Side-chain changes in a nanobody modelled against an MmcQ/YjbR family protein

A methionine, flanked by acidic residues along a helix, is the most distinctive feature of this site. The target was an MmcQ/YjbR family DNA-binding protein from unclassified Acidobacteriota, possibly a single domain of it. All structures and effects were obtained by computation, and none was measured experimentally.

Target sequence: MSPRNRVTFDTVREIGRQLPGVEAGTAYGSPMLRVNGRIFTGIAVNRQAEPDSLMVYVADFEQRDMLLEEDPDTYYVKPHYERAPVVLVRLSRVTREALEDLVRGAHRIVSRMPPARGRARKPAARRPRSLGRGSTRRP

Starting nanobody sequence: DVQLQASGGGSVQAGGSLRLSCVASQNIDDFVYMGWYRQVPGSQRERVALIYGHRTFYAGSVEGRFTISRDNAKNSIYLQMNNLKPEDSAVYYCRARYPGNYWGQGTQVTVSS

Predicted structure:
């Protein structure tokens, strides 16, 4: 591991502080950042992820494939994550500049999604109905 | 509602240079990435170069010869193409991705032996 990289989740928080609407917190015991109630990046908690890996949304699978091709020592994916446009990032290997681009990109992607929301609540007295039920995303 | 206008194509001899320009109708900081793609008749459109944030990515066949760049004040990206080869002949398209998926009209590049 190169000392030049000194990237940790505190680095991610610092970048997020510069972005509108970002809230830092935890999910499943791991640190993460939210925008509009949705996680856009966080320390990956699924057992398939290596320790100290960051989950980051990307614009599409094309962007993910490009990252995997360009730097497979830094970027990877595991089956749990394959069906969503996300990439796993080894924090011990990512440069600060690349991290900034990824975090800013993930923020743009998620902030433009519809706001997170639950299934429709049943108001008193109307008929039973189920609308979208919102909650936080599970990493 | 995003318009992309690509220009700068033309004919050159092998070894020559061209610079493509793509002007967007809105602030290019709004997109996650932009890039250049190319297509020869009968083939799929292929990725040539992408730019997002401070990072750039190139197809292996053009790495070292092509440079993508951005000028936010002019809402533009560019593709500087050096040491052109006949294999680079194609219609070149610029693309802007996210929130939507927008393509410019193509600009023809023809490289002769």
């Amino acid at each position: 591991m190169s000392p030049r990289n000194r990237v940790t989740f505190d680095t991610v928080r610092e970048i997020g502080r510069q972005l509108p609407g970002v809230e830092a917190g935890t999910a499943y015991g791991s640190p993460m950042l939210r925008v509009n109630g949705r996680i856009f990046t966080g320390i990956a908690v699924n057992r398939q992820a290596e320790p100290d890996s960051l989950m980051v949304y990307v614009a599409d699978f094309e962007q993910r494939d490009m990252l995997l091709e360009e730097d497979p020592d830094t970027y990877y994916v595991k089956p749990h994550y394959e069906r969503a446009p996300v990439v796993l990032v080894r924090l011990s290997r990512v440069t600060r500049e690349a991290l900034e681009d990824l975090v800013r990109g993930a923020h743009r992607i998620v902030s433009r999604m519809p706001p997170a929301r639950g299934r429709a609540r049943k108001p008193a007295a109307r008929r039973p109905r189920s609308l979208g039920r919102g909650s936080t995303r599970r990493p | 509602d995003v318009q992309l206008q690509a220009s700068g194509g033309g004919s050159v001899q092998a070894g020559g240079s061209l610079r493509l320009s793509c002007v967007a109708s809105q602030n290019i900081d709004d997109f996650v990435y932009m890039g250049w793609y190319r297509q020869v008749p009968g083939s799929q459109r292929e990725r040539v170069a992408l730019i997002y944030g401070h990072r750039t990515f190139y197809a292996g066949s053009v790495e070292g010869r092509f440079t993508i760049s951005r000028d936010n004040a002019k809402n533009s990206i560019y593709l500087q193409m050096n040491n052109l080869k006949p294999e680079d002949s194609a219609v070149y398209y610029c693309r802007a991705r996210y929130p939507g998926n927008y393509w410019g009209q193509g600009t023809q590049v023809t490289v002769s032996s």

The methionine, M66, lay among target D60, E62, E69 and E70, while a second helical stretch supplied D101, R108, I109 and R112. Numbering is sequential along each chain and follows no antibody scheme. Each candidate was made from, and compared with, the current lead, initially the starting nanobody.

(1) The changes were F to I at position 31 in CDR1 and G to L at position 53 in CDR2. The old residues only grazed target R108 and D101, respectively. On a first look, the pair seemed to hurt predicted binding. I31 remained peripheral and L53 packed against D101. Although salt bridges formed elsewhere, binder H54 and R55 lost contacts with target E97, D101 and A98, suggesting that leucine may have displaced its CDR2 neighbours.

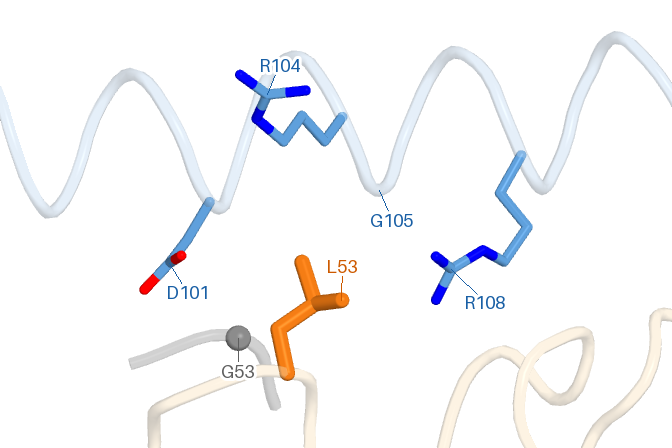
G to L at position 53 near target D101, R104, G105 and R108, with the old side chain gray, the new one orange and target residues blue. These views use one predicted model apiece and draw its polar contacts as dashes; the discussion ignores those that don't recur across predictions.

(2) R to E at position 95 altered a CDR3 residue that formed a salt bridge with target E62. The variant was predicted to bind far more loosely than the current lead. No reliable pose emerged. A carboxylate facing target D60 and E62 would plausibly be repelled.

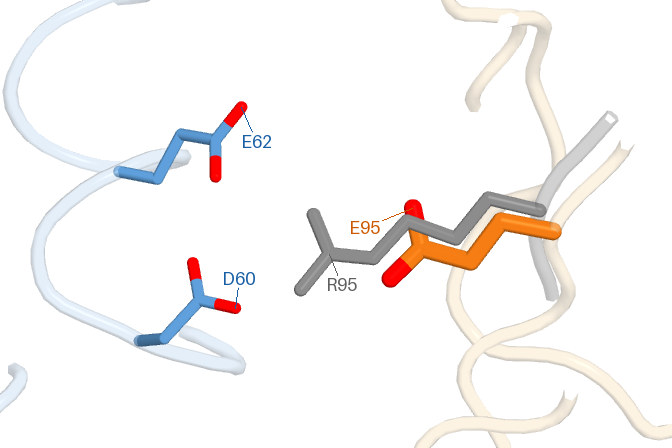
R to E at position 95, beside target D60 and E62.

(3) F to Y at position 57 in CDR2 was combined with R to Y at position 95. F57 rested against target M66, L67 and E70, and R95 paired with E62. The computed strength of binding shrank. Y57 left L67 but packed against and hydrogen-bonded to E69, while Y95 found no stable partner. A bulky ring may have fitted poorly at 95, although this pair alone could not assign the cost.

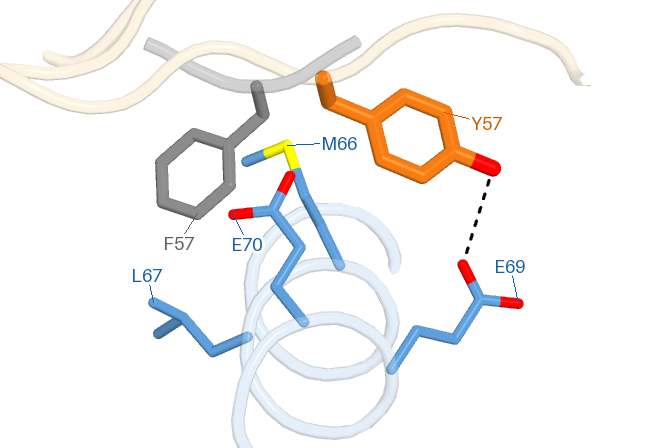
F to Y at position 57, with target M66, L67, E69 and E70.

(4) R to N at position 95 accompanied R to V at position 97. These CDR3 arginines formed salt bridges with target E62 and D60, respectively. In the model, the pair appeared to boost binding, and this candidate became the current lead. N95 made no lasting target contact, and V97 only brushed A59 and D60. The contacts did not explain the gain. Smaller neutral residues may have relieved crowding or repulsion between the arginines, but neither change could be credited alone.

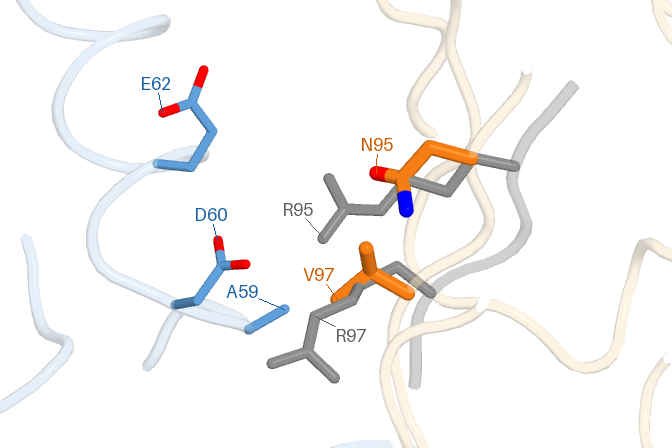
R to N at position 95 and R to V at position 97, near target A59, D60 and E62.

(5) Y to D at position 98 replaced a CDR3 ring that lay against target A59, I109 and R112 and hydrogen-bonded to the I109 backbone. The change was predicted to hurt binding. D98 made only marginal contact with R112. The nearby positive charge evidently did not compensate for uncovering the nonpolar surface of A59 and I109.

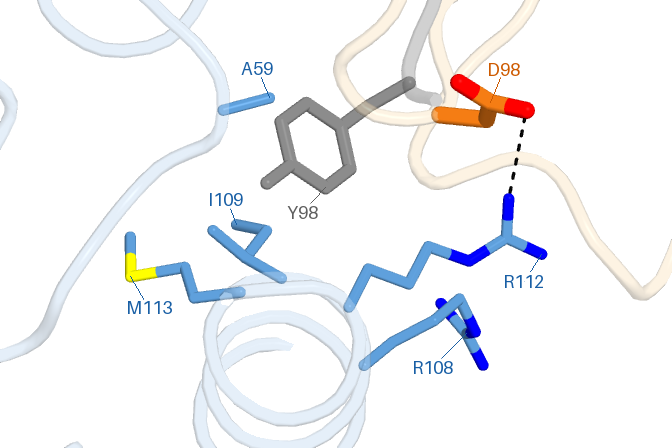
Y to D at position 98, with target A59, R108, I109, R112 and M113.

(6) Two CDR2 changes were paired, Y to H at position 52 and H to K at position 54. Y52 packed against target D101 and L102, while H54 touched E97 and hydrogen-bonded to D101 through both backbone and side chain. If these changes were made, binding would be expected to be severely compromised. The complex could not be modelled with confidence. Lysine suited the acidic neighbours in charge, so altered shape at either position may have mattered more.

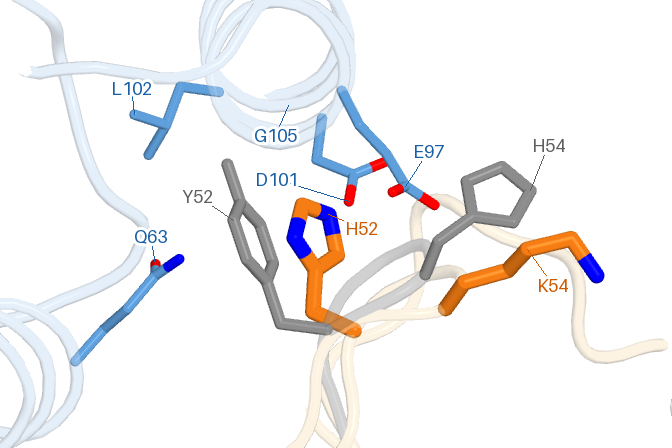
Y to H at position 52 and H to K at position 54, laid onto the lead's pose near target Q63, E97, D101 and L102.

(7) Y to N at position 33 in CDR1 was joined by G to H at position 53. Y33 packed against target A59, D60 and Q63 and hydrogen-bonded to D60, whereas G53 scarcely reached D101. The modelling suggested substantial harm to binding, and it gave no dependable pose. Loss of the ring at 33, added bulk at 53, or both could have been responsible.

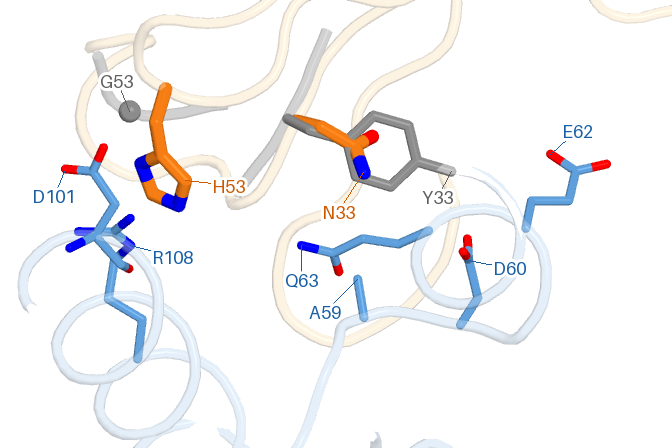
Y to N at position 33 and G to H at position 53, near target A59, D60, Q63 and D101.

(8) The changes were Y to R at position 33 and Y to S at position 52. The first tyrosine contacted target A59, D60 and Q63, and the second D101 and L102. Binding was predicted to be looser than in the current lead. R33 formed salt bridges with D60 and E62, and S52 hydrogen-bonded to Q63. However, binder R55 lost target A98, and Y98 lost both A59 and its hydrogen bond to I109. The new polar pairs apparently could not replace the packing of two rings.

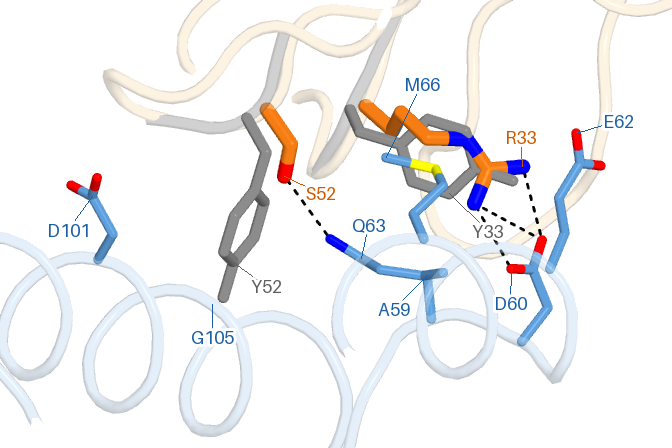
Y to R at position 33 and Y to S at position 52, with target D60, E62, Q63 and D101.

(9) F to Y at position 57 was made alone, at the ring resting on target M66, L67 and E70. The predicted strength of binding grew, and the change joined N95 and V97 in the current lead. Y57 kept M66 and exchanged L67 and E70 for packing and a hydrogen bond with E69. Tyrosine probably suited this boundary by offering a ring to the methionine and a hydroxyl to the glutamate. This implicated Y95 in the result of candidate 3, although the backgrounds differed.

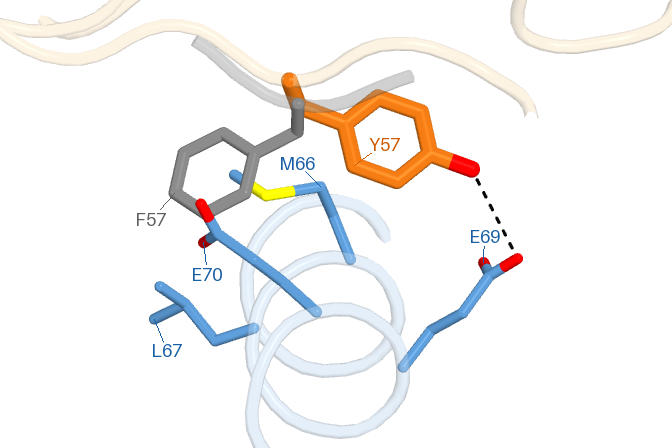
F to Y at position 57, beside target M66, L67, E69 and E70.

(10) Y to Q at position 33 was paired with G to K at position 53. The tyrosine covered target A59, D60 and Q63, and the glycine lay at the edge of D101. Computationally, the pair appeared to compromise binding severely. No credible binding mode was found. As in candidate 7, a ring was removed and a glycine was given a side chain, and the two effects could not be separated.

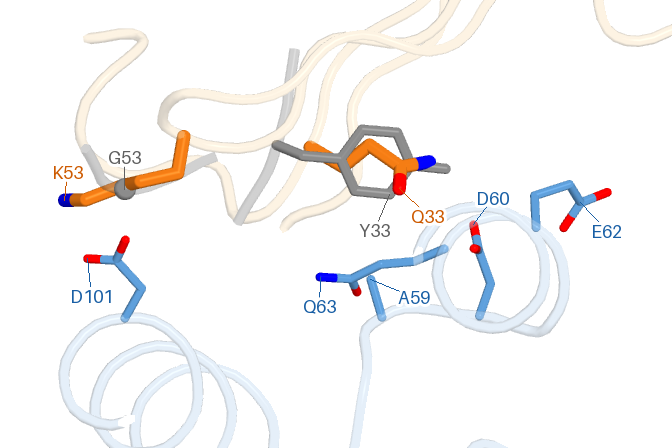
Y to Q at position 33 and G to K at position 53, near target A59, D60, Q63 and D101.

(11) Y to T at position 57 replaced the residue that packed against target M66 and E69 and hydrogen-bonded to the latter. The change greatly hurt predicted binding. T57 retained only M66, its hydroxyl presumably being too short in reach for E69. Binder D30 and Y37 also lost hydrogen bonds to target R112 and E62, and Y33 left A59, suggesting a wider shift of the interface.

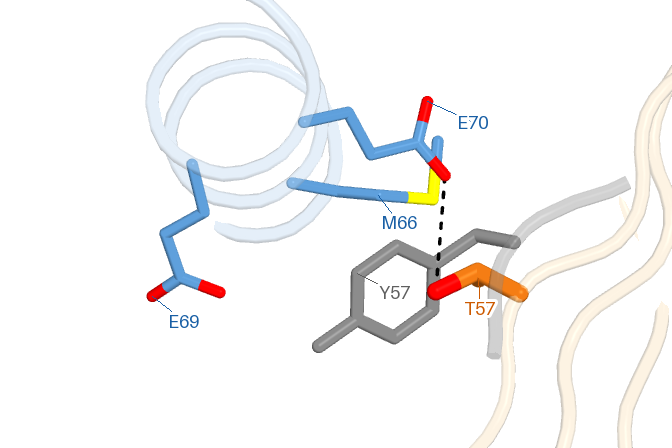
Y to T at position 57, with target M66, E69 and E70.

(12) D to M at position 30 in CDR1 was combined with H to Y at position 54. D30 hydrogen-bonded to target R112 through its backbone, and H54 to D101 through backbone and side chain. With these changes, modelled binding would probably be much impaired. M30 preserved the backbone bond, but Y54 hardly contacted D101. The lost bonds to D101 were a likely cause, although removing a negative charge near R112 may have contributed.

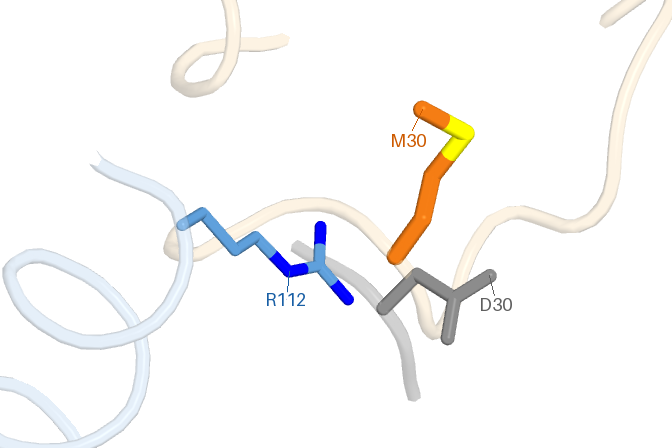
D to M at position 30, beside target R112.

(13) V to I at position 97 added one carbon to a residue in light contact with target A59 and D60. This seemed to hurt predicted binding badly, and no trustworthy pose was obtained. The contacts offered no explanation. Because the longer arginine had been accommodated earlier, branched shape rather than size alone may have been involved.

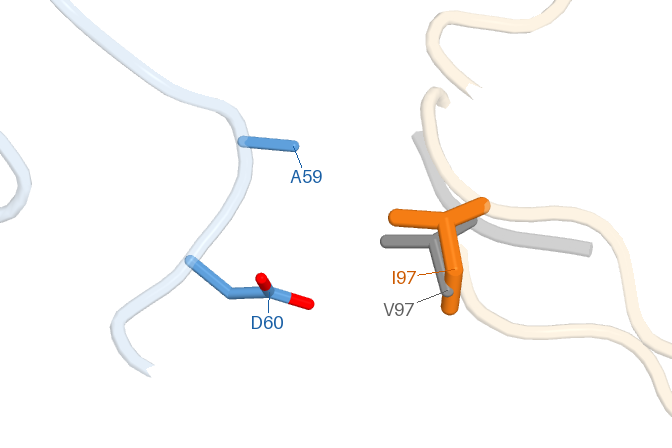
V to I at position 97, near target A59 and D60.

(14) Y to L at position 52 altered a ring that, in the current lead, lay against target M66. The variant was computed to bind far less tightly. L52 packed against Q63 and D101 instead, while binder Y37 lost its hydrogen bond to target E62 and Y98 left A59. An aromatic face may have suited the methionine better than a branched aliphatic chain did.

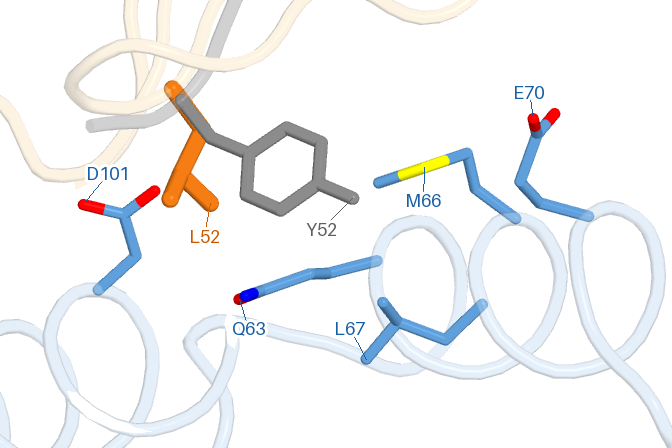
Y to L at position 52, with target Q63, M66, L67 and D101.

(15) Y to L at position 98 replaced the ring that contacted target A59, I109 and R112. The expected strength of binding declined. L98 packed against R112 and hydrogen-bonded to it through the backbone, and binder P99 moved against I109. Like aspartate, however, leucine gave up A59 and the hydrogen bond to the I109 backbone, so tyrosine's reach and hydroxyl probably mattered beyond simple hydrophobicity.

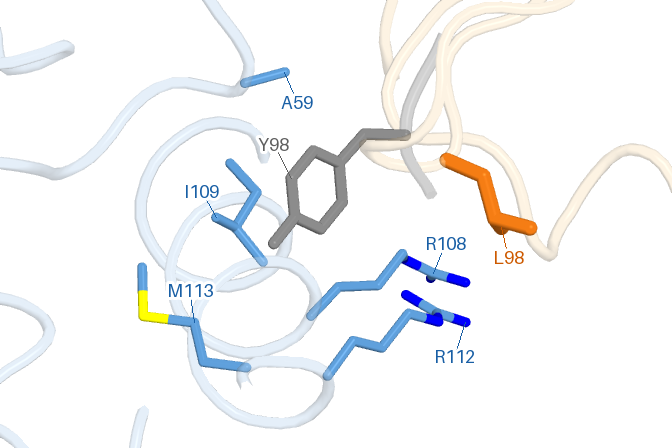
Y to L at position 98, with target A59, I109, R112 and M113.

(16) D to Y at position 30 accompanied Y to K at position 57. The D30 backbone bonded to target R112, and Y57 engaged M66 and E69. In the prediction, the pair appeared to weaken binding sharply. Y30 kept the backbone bond and added packing against R112, and K57 touched M66 and formed a salt bridge with E69. Binder Y37 lost its packing against target E62. These contacts hardly explained so large a drop, which may have reflected loss of the ring at 57 or the charge at 30.

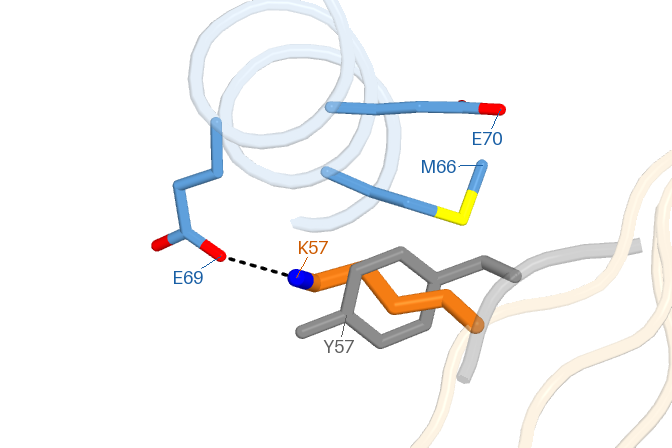
Y to K at position 57, with target M66, E69 and E70.

(17) Y to F at position 33 was combined with H to S at position 54. Y33 packed against target A59, D60 and Q63 and hydrogen-bonded to D60, and H54 hydrogen-bonded to D101. The changes were predicted to damage binding heavily, leaving no well-defined pose. Phenylalanine lacks the hydroxyl and serine is much shorter than histidine, so bonds to both aspartates were plausibly lost, though neither change was isolated.

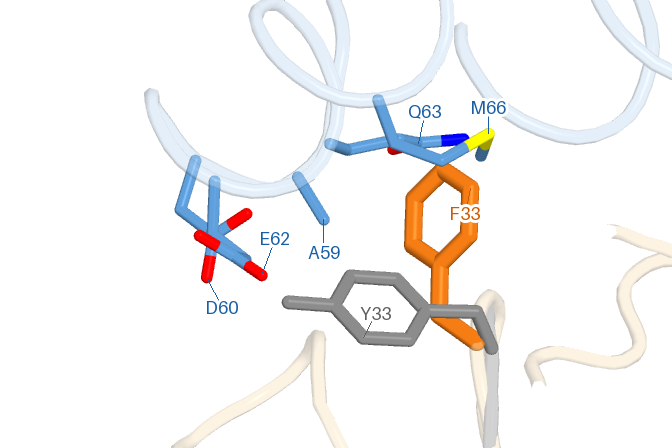
Y to F at position 33, laid onto the lead's pose near target A59, D60, E62 and Q63.

The best design overall was candidate 9, carrying F to Y at position 57, R to N at position 95 and R to V at position 97. Its interface was modelled with confidence, and it was predicted to bind better than the starting nanobody.

Final nanobody sequence: DVQLQASGGGSVQAGGSLRLSCVASQNIDDFVYMGWYRQVPGSQRERVALIYGHRTYYAGSVEGRFTISRDNAKNSIYLQMNNLKPEDSAVYYCNAVYPGNYWGQGTQVTVSS

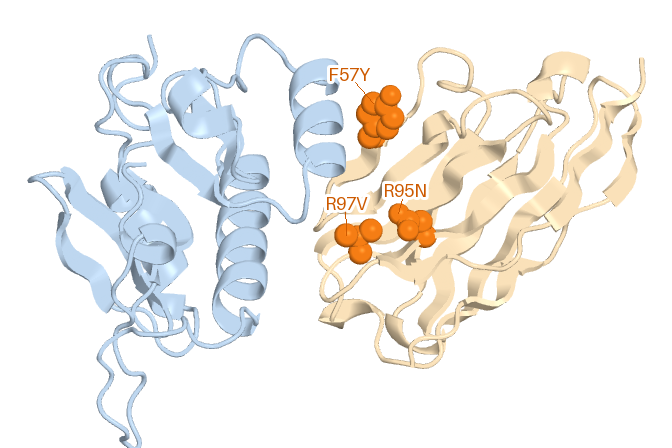
The final complex, with the target pale blue, the binder pale orange and side chains that differ from the start as orange spheres.

For this target, the predictions favored tyrosines at binder positions 52 and 57 around target M66, with Y57 also bonding to E69, and at 98, covering A59 and I109. They also favored retaining Y33 against target D60 and H54 against D101, along with D30 and G53, although these four were changed only in pairs. Framework Y37 and R47 engaged target E62 in both the starting and final models but were never varied. At 95 and 97, neutral asparagine and valine together were preferred to two arginines, despite the acidic surface.

The predictions argued against an acidic residue at 95, isoleucine at 97, and exchanging the interface tyrosines for smaller or charged side chains. Added salt bridges did not rescue the candidates that gave up those rings.